# Swapping side chains in a minibinder for a Fibrobacter G domain-containing protein

The target was a G domain-containing protein from Fibrobacter.

Target sequence: MKIILLAGNANVGKTSTMNIVYDRLIREGAILDKGTPPEQSEKRKKDFECVLLYKGQKVAVHSEGDFLNECFEAIERFRESADILVLACRKRMRAKLEERIKKFSMECEIVEKMLSDDEQKALEILQKI

Starting binder sequence: QSFAEIRQKISSFQKQLKVLQDKFAEIKAGDGDKEKLASLAAQTQSLKDDVMDVIGSSKDELVYNKENKNGLKELKNGLIDLGADISQ

Modelled complex:
Amino acid sequence: MKIILLAGNANVGKTSTMNIVYDRLIREGAILDKGTPPEQSEKRKKDFECVLLYKGQKVAVHSEGDFLNECFEAIERFRESADILVLACRKRMRAKLEERIKKFSMECEIVEKMLSDDEQKALEILQKI
Amino acid sequence: QSFAEIRQKISSFQKQLKVLQDKFAEIKAGDGDKEKLASLAAQTQSLKDDVMDVIGSSKDELVYNKENKNGLKELKNGLIDLGADISQ
């Protein structure tokens, strides 16, 4: 499994960025396989987890990045069933997550989230899928 | 910092969120004053920042406890909802 890790401080728009990734994949023909998609409300962008069928691959998306134990659980949940996991995290969690990912011999690509770059970083994530 | 200290912060945040929700309801029941709504949106964002600071600065074992984690998640989601309701 390849992991695309969206790393950023609290409140920089990681959840909003992950919502844009979902919306763009759906527009490009992805089909919801399982899980809970984001709410279609533009004003209520909340955290979600789902698996999409996209260009013959299973793309898991886990947007909640504020609790390290949930990031580890998502990795374990999808490592044998998804081709790609798009995962958000806080900057301070990166080292622990990268160490775990390396122990599982998984590929990891980092996207650094800054304030007010939601669309740009969503497109960067899509290019790595 | 302790489990009880984090629980007390969560309780305080829950009370503050309730106050902001009640203020929003009062403004909407009145004339919907845009200056009051803008002030409330700023207070809502400030409270959200304080909640996220607790999530980010606290020791993992204190915030990853199921009770504390659920309380912090509910606060985060409630502040998202209030922020959206204020901005329409």
């Amino acid at each position: 499994m390849k992991i695309i890790l969206l790393a950023g401080n609290a409140n920089v728009g990681k959840t909003s960025t992950m919502n844009i990734v979902y919306d763009r994949l759906i527009r490009e023909g992805a089909i919801l396989d399982k899980g809970t998609p984001p709410e279609q409300s533009e004003k209520r962008k909340k955290d979600f987890e789902c698996v999409l069928l996209y260009k013959g691959q299973k793309v898991a998306v886990h947007s909640e990045g504020d609790f390290l134990n949930e990031c580890f659980e998502a990795i374990e949940r999808f490592r044998e069933s998804a081709d790609i996991l798009v995962l958000a995290c806080r900057k301070r969690m990166r080292a622990k997550l990268e160490e775990r990912i390396k122990k599982f011999s998984m590929e990891c690509e980092i996207v650094e989230k800054m304030l007010s770059d939601d669309e740009q970083k969503a497109l960067e994530i899509l290019q790595k899928i | 910092q302790s489990f009880a200290e984090i629980r007390q912060k969560i309780s305080s945040f829950q009370k503050q969120l309730k106050v902001l929700q009640d203020k929003f309801a009062e403004i909407k029941a009145g004339d919907g004053d845009k200056e009051k709504l803008a002030s409330l949106a700023a207070q809502t964002q400030s409270l959200k920042d304080d909640v996220m600071d607790v999530i980010g600065s606290s020791k993992d074992e204190l915030v990853y406890n199921k009770e504390n984690k659920n309380g912090l998640k509910e606060l985060k989601n409630g502040l998202i909802d209030l922020g959206a309701d204020i901005s329409q």

All structures and outcomes here came from computation, and none was measured in an experiment.

## Design 1: Q45K and L72I

In the starting binder, Q45 on helix 2 had no consistent target contact, and L72 on helix 3 only grazed target F67. Together the swaps were predicted to be deleterious, so the start remained the current lead. The model could not place this design reliably on the target, leaving the cause unclear.

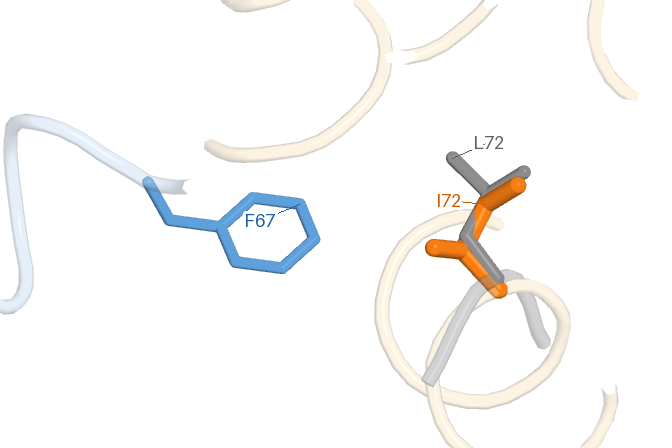
L72I near target F67, with the variant overlaid on the earlier pose, the old side chain gray, the new one orange and the target blue. Only one of the repeated predictions is pictured each time, with dashes for its possible hydrogen bonds; the text counts only contacts that most of the models share.

## Design 2: Q45E and Y64K

Binder Q45 lacked a partner, whereas the loop residue Y64 lay against target F67, L68 and N69 and hydrogen-bonded to the L68 backbone. By the model, this design was less likely to bind. No reliable pose emerged. Losing the tyrosine's contacts was a plausible cause, though neither swap was tested alone.

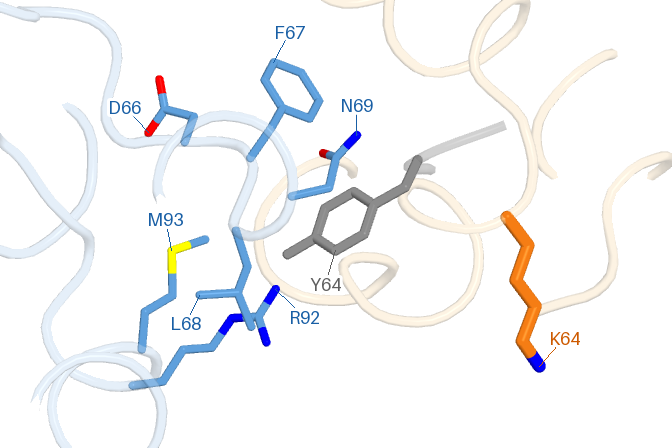
Y64K overlaid on the earlier pose, near target F67, L68 and N69.

## Design 3: K59E and V63Y

On helix 2, K59 made no lasting target contact and V63 brushed target F67. The pair was predicted to be beneficial, and this design became the current lead.

E59 formed a salt bridge with target R92 and rested on M93, while Y63 covered target L68, N69 and F72. Binder L62 reached target F67, and binder K66 paired with target E73. In exchange, binder D60 gave up target R92, and binder Y64 left target F67 and L68. The new acid and ring apparently took over their neighbors' roles and widened the interface, although their shares could not be separated.

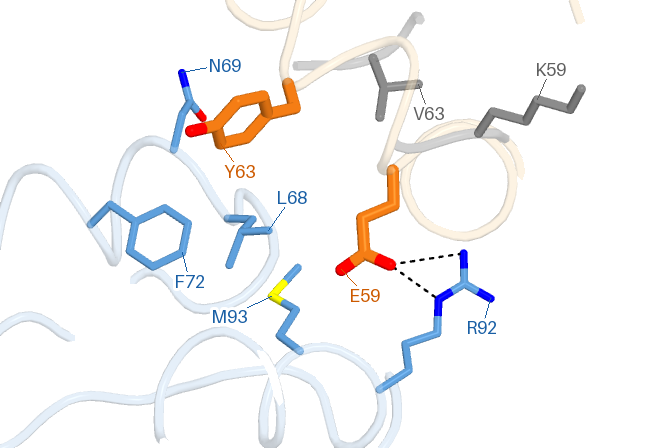
V63Y and K59E with target L68, N69, F72, R92 and M93, the old binder overlaid on the new pose.

## Design 4: D81K

D81 on helix 3 formed salt bridges with target R44 and K46, plus a backbone hydrogen bond with R44. Reversing its charge was predicted to be deleterious. K81 only skimmed R44, and the bridge from binder E59 to target R92 also disappeared. A lysine probably suited this positively charged loop poorly.

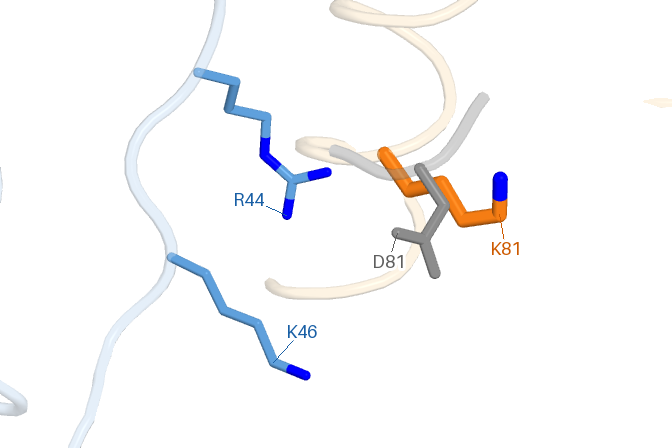
D81K beside target R44 and K46.

## Design 5: K69I and G83A

On helix 3, K69 leaned on target F67 and paired with target E70, while G83 had no regular partner. The model rated this design more likely to bind, and both swaps were carried forward.

I69 kept the F67 contact without the salt bridge, and A83 stayed clear of the target. Binder Y63 and S87 gained hydrogen bonds to target N69 and K43, respectively, and binder K73 met target E64. Isoleucine may have suited the nonpolar ring of F67, and alanine may have steadied the helix; either could have supplied the gain.

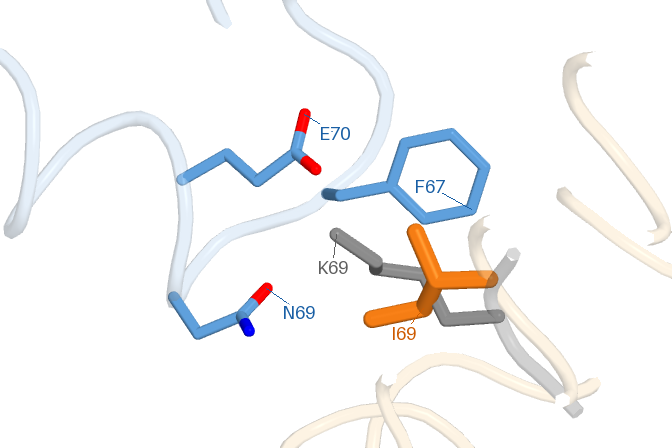
K69I beside target F67, N69 and E70.

## Design 6: D49E

D49 on helix 2 had no persistent target contact. Lengthening it was predicted to be neutral, and the current lead stood. E49 kept the charge and likewise found no partner, which probably explained the lack of effect.

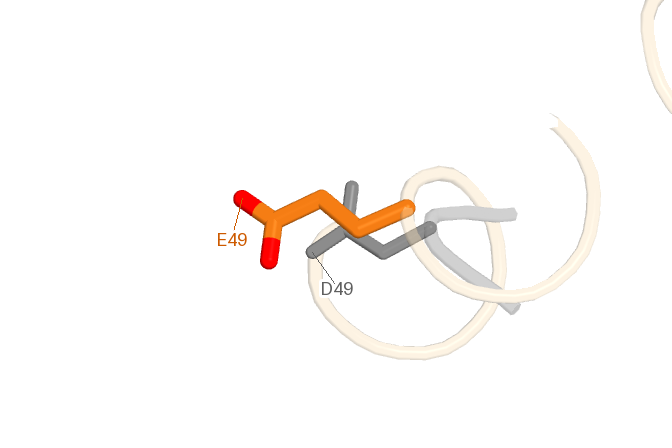
D49E, with no target residue near enough to draw.

## Design 7: K73L and K76H

On helix 3, K73 lay against target E64 and F67 and paired with E70. Binder K76 formed salt bridges with target D47, E64 and D66. Replacing both lysines was predicted to be strongly deleterious. The model found no dependable pose, plausibly because leucine and a mostly uncharged histidine could not complement this acidic patch.

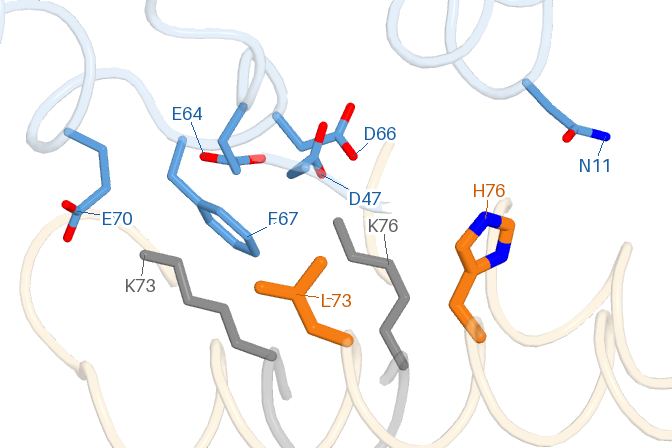
K73L and K76H with target D47, E64, D66, F67 and E70.

## Design 8: M52I and D85A

M52 on helix 2 lightly touched target N11 and D66, and D85 on helix 3 paired with target R44. The resulting design was less likely to bind, by the model. I52 merely grazed target A10 and N11, and A85 hardly reached R44. The lost salt bridge was one possible cause, and a branched side chain fitting poorly at binder position 52 was another.

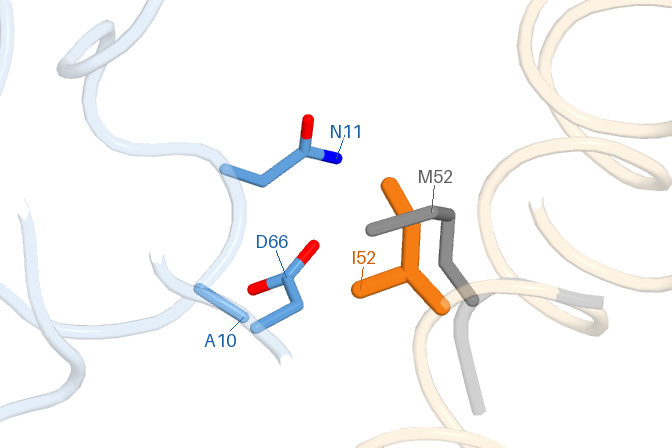
M52I near target A10, N11 and D66.

## Design 9: M52L and D81A

Binder M52 had only glancing contact with target N11 and D66, whereas binder D81 engaged target R44 and K46. The model judged this design far less likely to bind.

L52 settled against target A10 and made a backbone hydrogen bond with R90. A81 still touched target R44 but could form no salt bridges. As in design 4, removing the acid probably hurt, although M52L may have contributed.

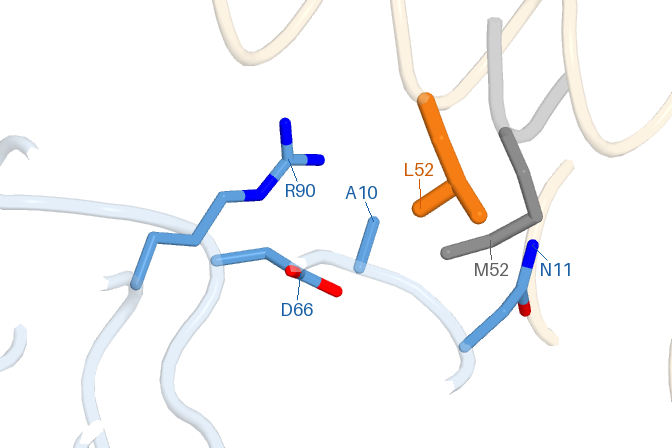
M52L near target A10, N11, D66 and R90.

## Design 10: K66R

K66 on helix 3 formed a salt bridge with target E73. Arginine here was predicted to be neutral and was not kept. R66 made the same bridge, suggesting that either positive side chain would serve.

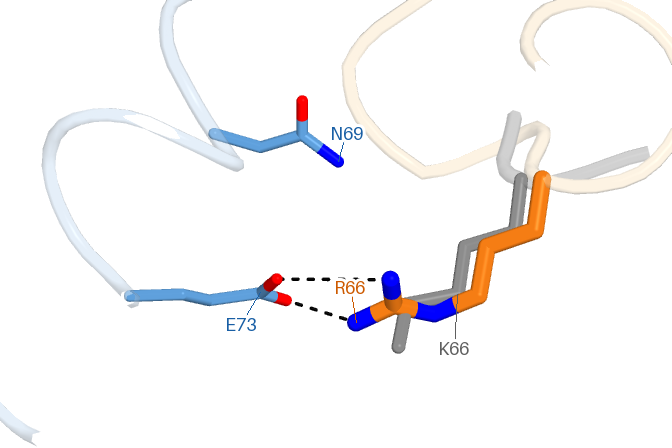
K66R beside target N69 and E73.

## Design 11: V51M

V51 on helix 2 made no sustained contact with the target. This single swap was predicted to be beneficial and joined the current lead.

M51 also stayed off the target, but its neighbors gained contacts. Binder D49 hydrogen-bonded to target N11, and binder M52 met target A10 and made a backbone hydrogen bond with R90. The effect seemed indirect, perhaps arising from altered packing within the binder.

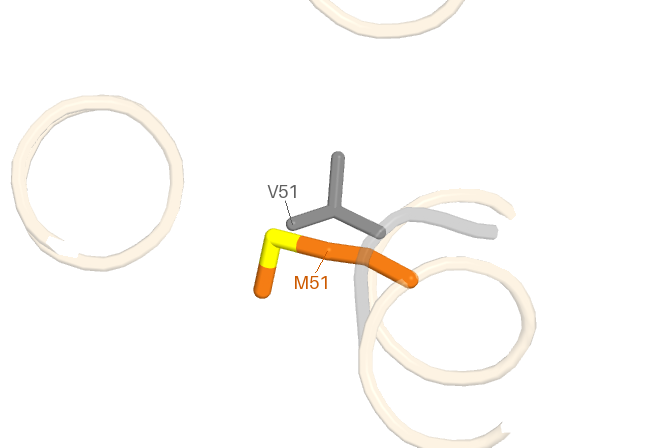
V51M, with no target residue close enough to show.

## Design 12: K48Y and K73L

K48 on helix 2 brushed target N11, while binder K73 contacted target E64, F67 and E70. Binding became far less likely, by the model.

Y48 reached target R44. L73 still lay against target E64 and F67 but lost the E70 salt bridge, and the contacts gained in design 11 vanished. Both designs containing K73L fared badly, hinting that its charge mattered, but neither isolated that swap.

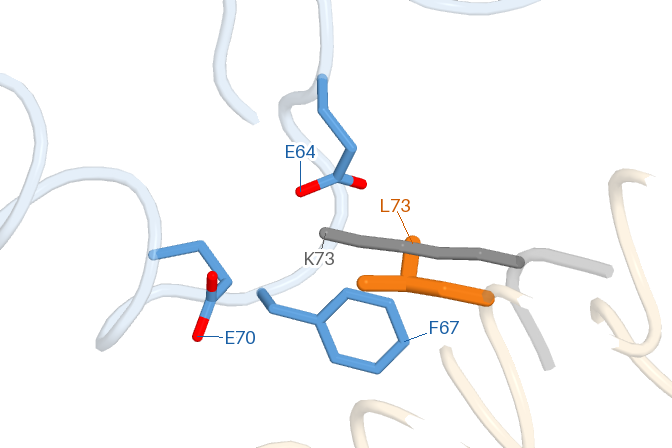
K73L beside target E64, F67 and E70.

## Design 13: L72M and I80E

On helix 3, L72 by now rested on target F67, and I80 lay against target R44 and K46. These swaps were predicted to be deleterious.

M72 retained F67, and E80 formed a salt bridge with R44 but no longer touched K46. Binder I55 lost target D66, and binder Y63 lost a hydrogen bond to target N69. The added charge pair may not have repaid the lost packing, since the long stems of arginine and lysine also offer nonpolar surface.

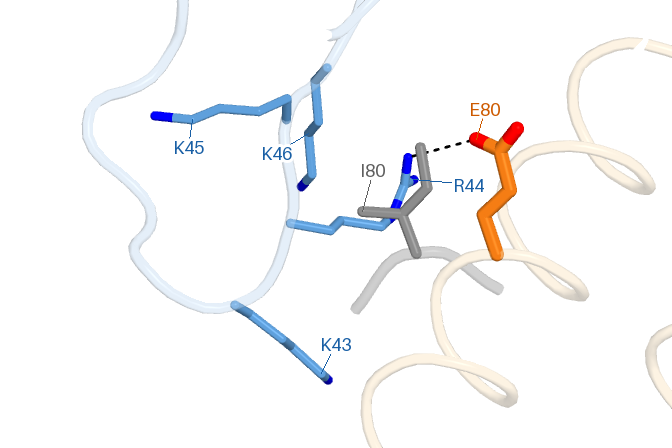
I80E beside target K43, R44, K45 and K46.

## Design 14: G56A and Y64F

G56 on helix 2 made a backbone hydrogen bond with target R92, and binder Y64 now only skimmed target N69. The model found this design less likely to bind than the current lead.

A56 grazed target A10, R90 and R92 without that bond, and F64 had no lasting contact. Binder M52 also lost target A10 and R90. Even a methyl group may have crowded this close approach, though Y64F could not be excluded.

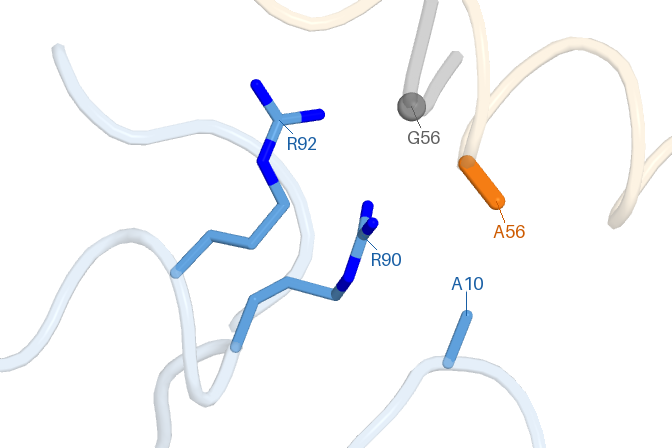
G56A near target A10, R90 and R92.

## Design 15: A42K

A42 on helix 2 had no regular target partner. Introducing lysine was predicted to be neutral, leaving the current lead unchanged. K42 was apparently too distant from the target for its charge to matter.

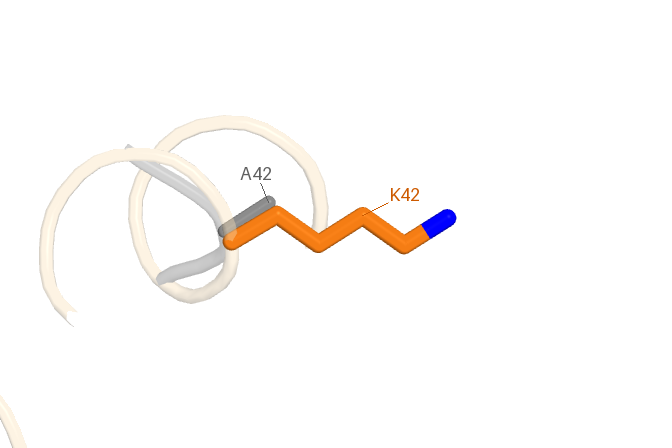
A42K, with no target residue within drawing range.

## Design 16: Y63H and D85E

Binder Y63 covered target L68, N69 and F72 and hydrogen-bonded to N69, while binder D85 paired with target R44. The combination was predicted to be strongly deleterious. H63 held no consistent contact, and E85 scarcely reached R44 despite keeping its charge. Weakening two separate parts of the interface probably accounted for the large loss.

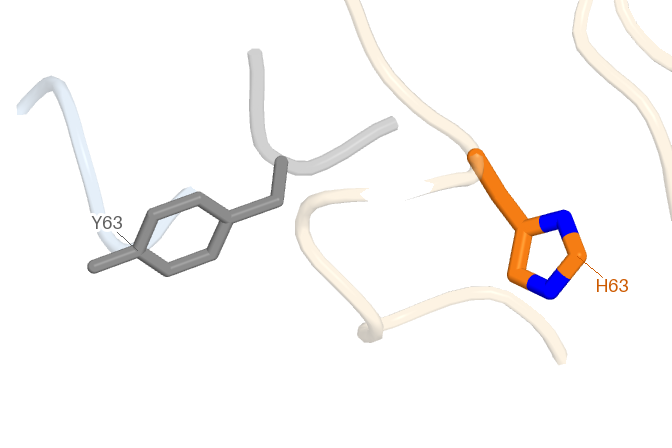
Y63H, with the old binder overlaid on the new pose and no target residue near enough to draw.

## Design 17: D49S and Y63Q

Binder D49 hydrogen-bonded to target N11, and binder Y63 lay across target L68, N69 and F72. By the model, this design was far less likely to bind.

S49 only brushed N11, and Q63 only brushed L68 and N69. Binder E59 also lost a salt bridge with target K96. Glutamine, like histidine, seemed unable to replace tyrosine's broad ring, although each came with a second swap.

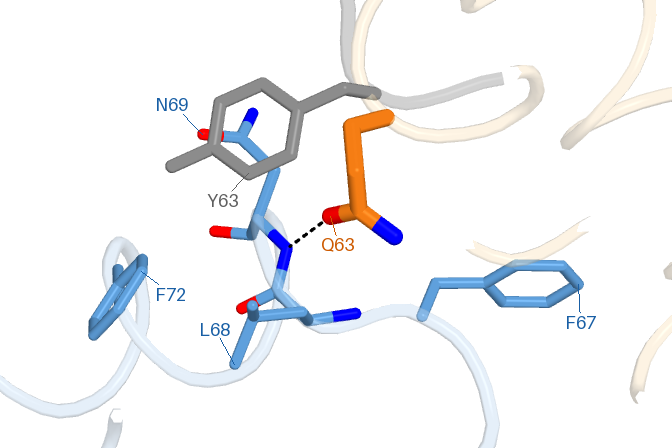
Y63Q near target F67, L68, N69 and F72.

## The final design and what the predictions favored

Design 11 was the best overall, carrying V51M, K59E, V63Y, K69I and G83A. The model placed it confidently on the target and rated it far more likely to bind than the start.

Final binder sequence: QSFAEIRQKISSFQKQLKVLQDKFAEIKAGDGDKEKLASLAAQTQSLKDDMMDVIGSSEDELYYNKENINGLKELKNGLIDLAADISQ

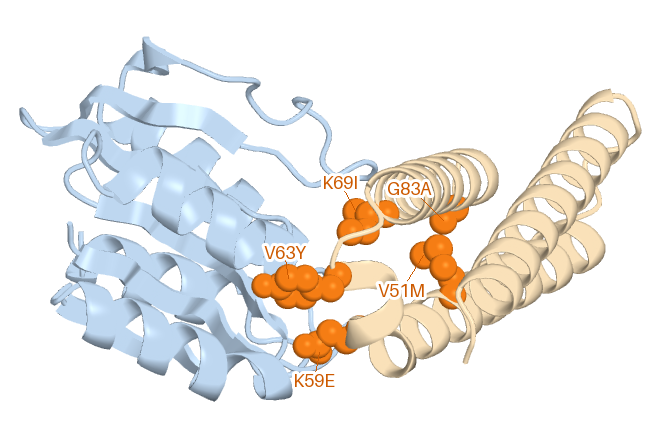
The final complex, with the target pale blue, the binder pale orange and side chains that differ from the start as orange spheres.

The predictions favored a nonpolar center, with binder I55, L62, I69 and L72 around target F67, and a tyrosine at binder position 63 across target L68, N69 and F72. Complementary charges surrounded it. Binder K73 and K76 faced the target's acidic D47, E64, D66 and E70, and either lysine or arginine at binder position 66 met target E73. Acids suited the basic patches: binder E59 for target R92 and K96, and binder D81 and D85, beside nonpolar I80, for the target's R44 loop.

The model also preferred methionine at binder position 51, apparently for its effect on neighbors, and disfavored lysine at 81. Paired swaps argued, less directly, against enlarging binder G56, replacing Y63 with a smaller polar residue, making I80 acidic, or removing the charges at binder positions 73, 76, 81 and 85.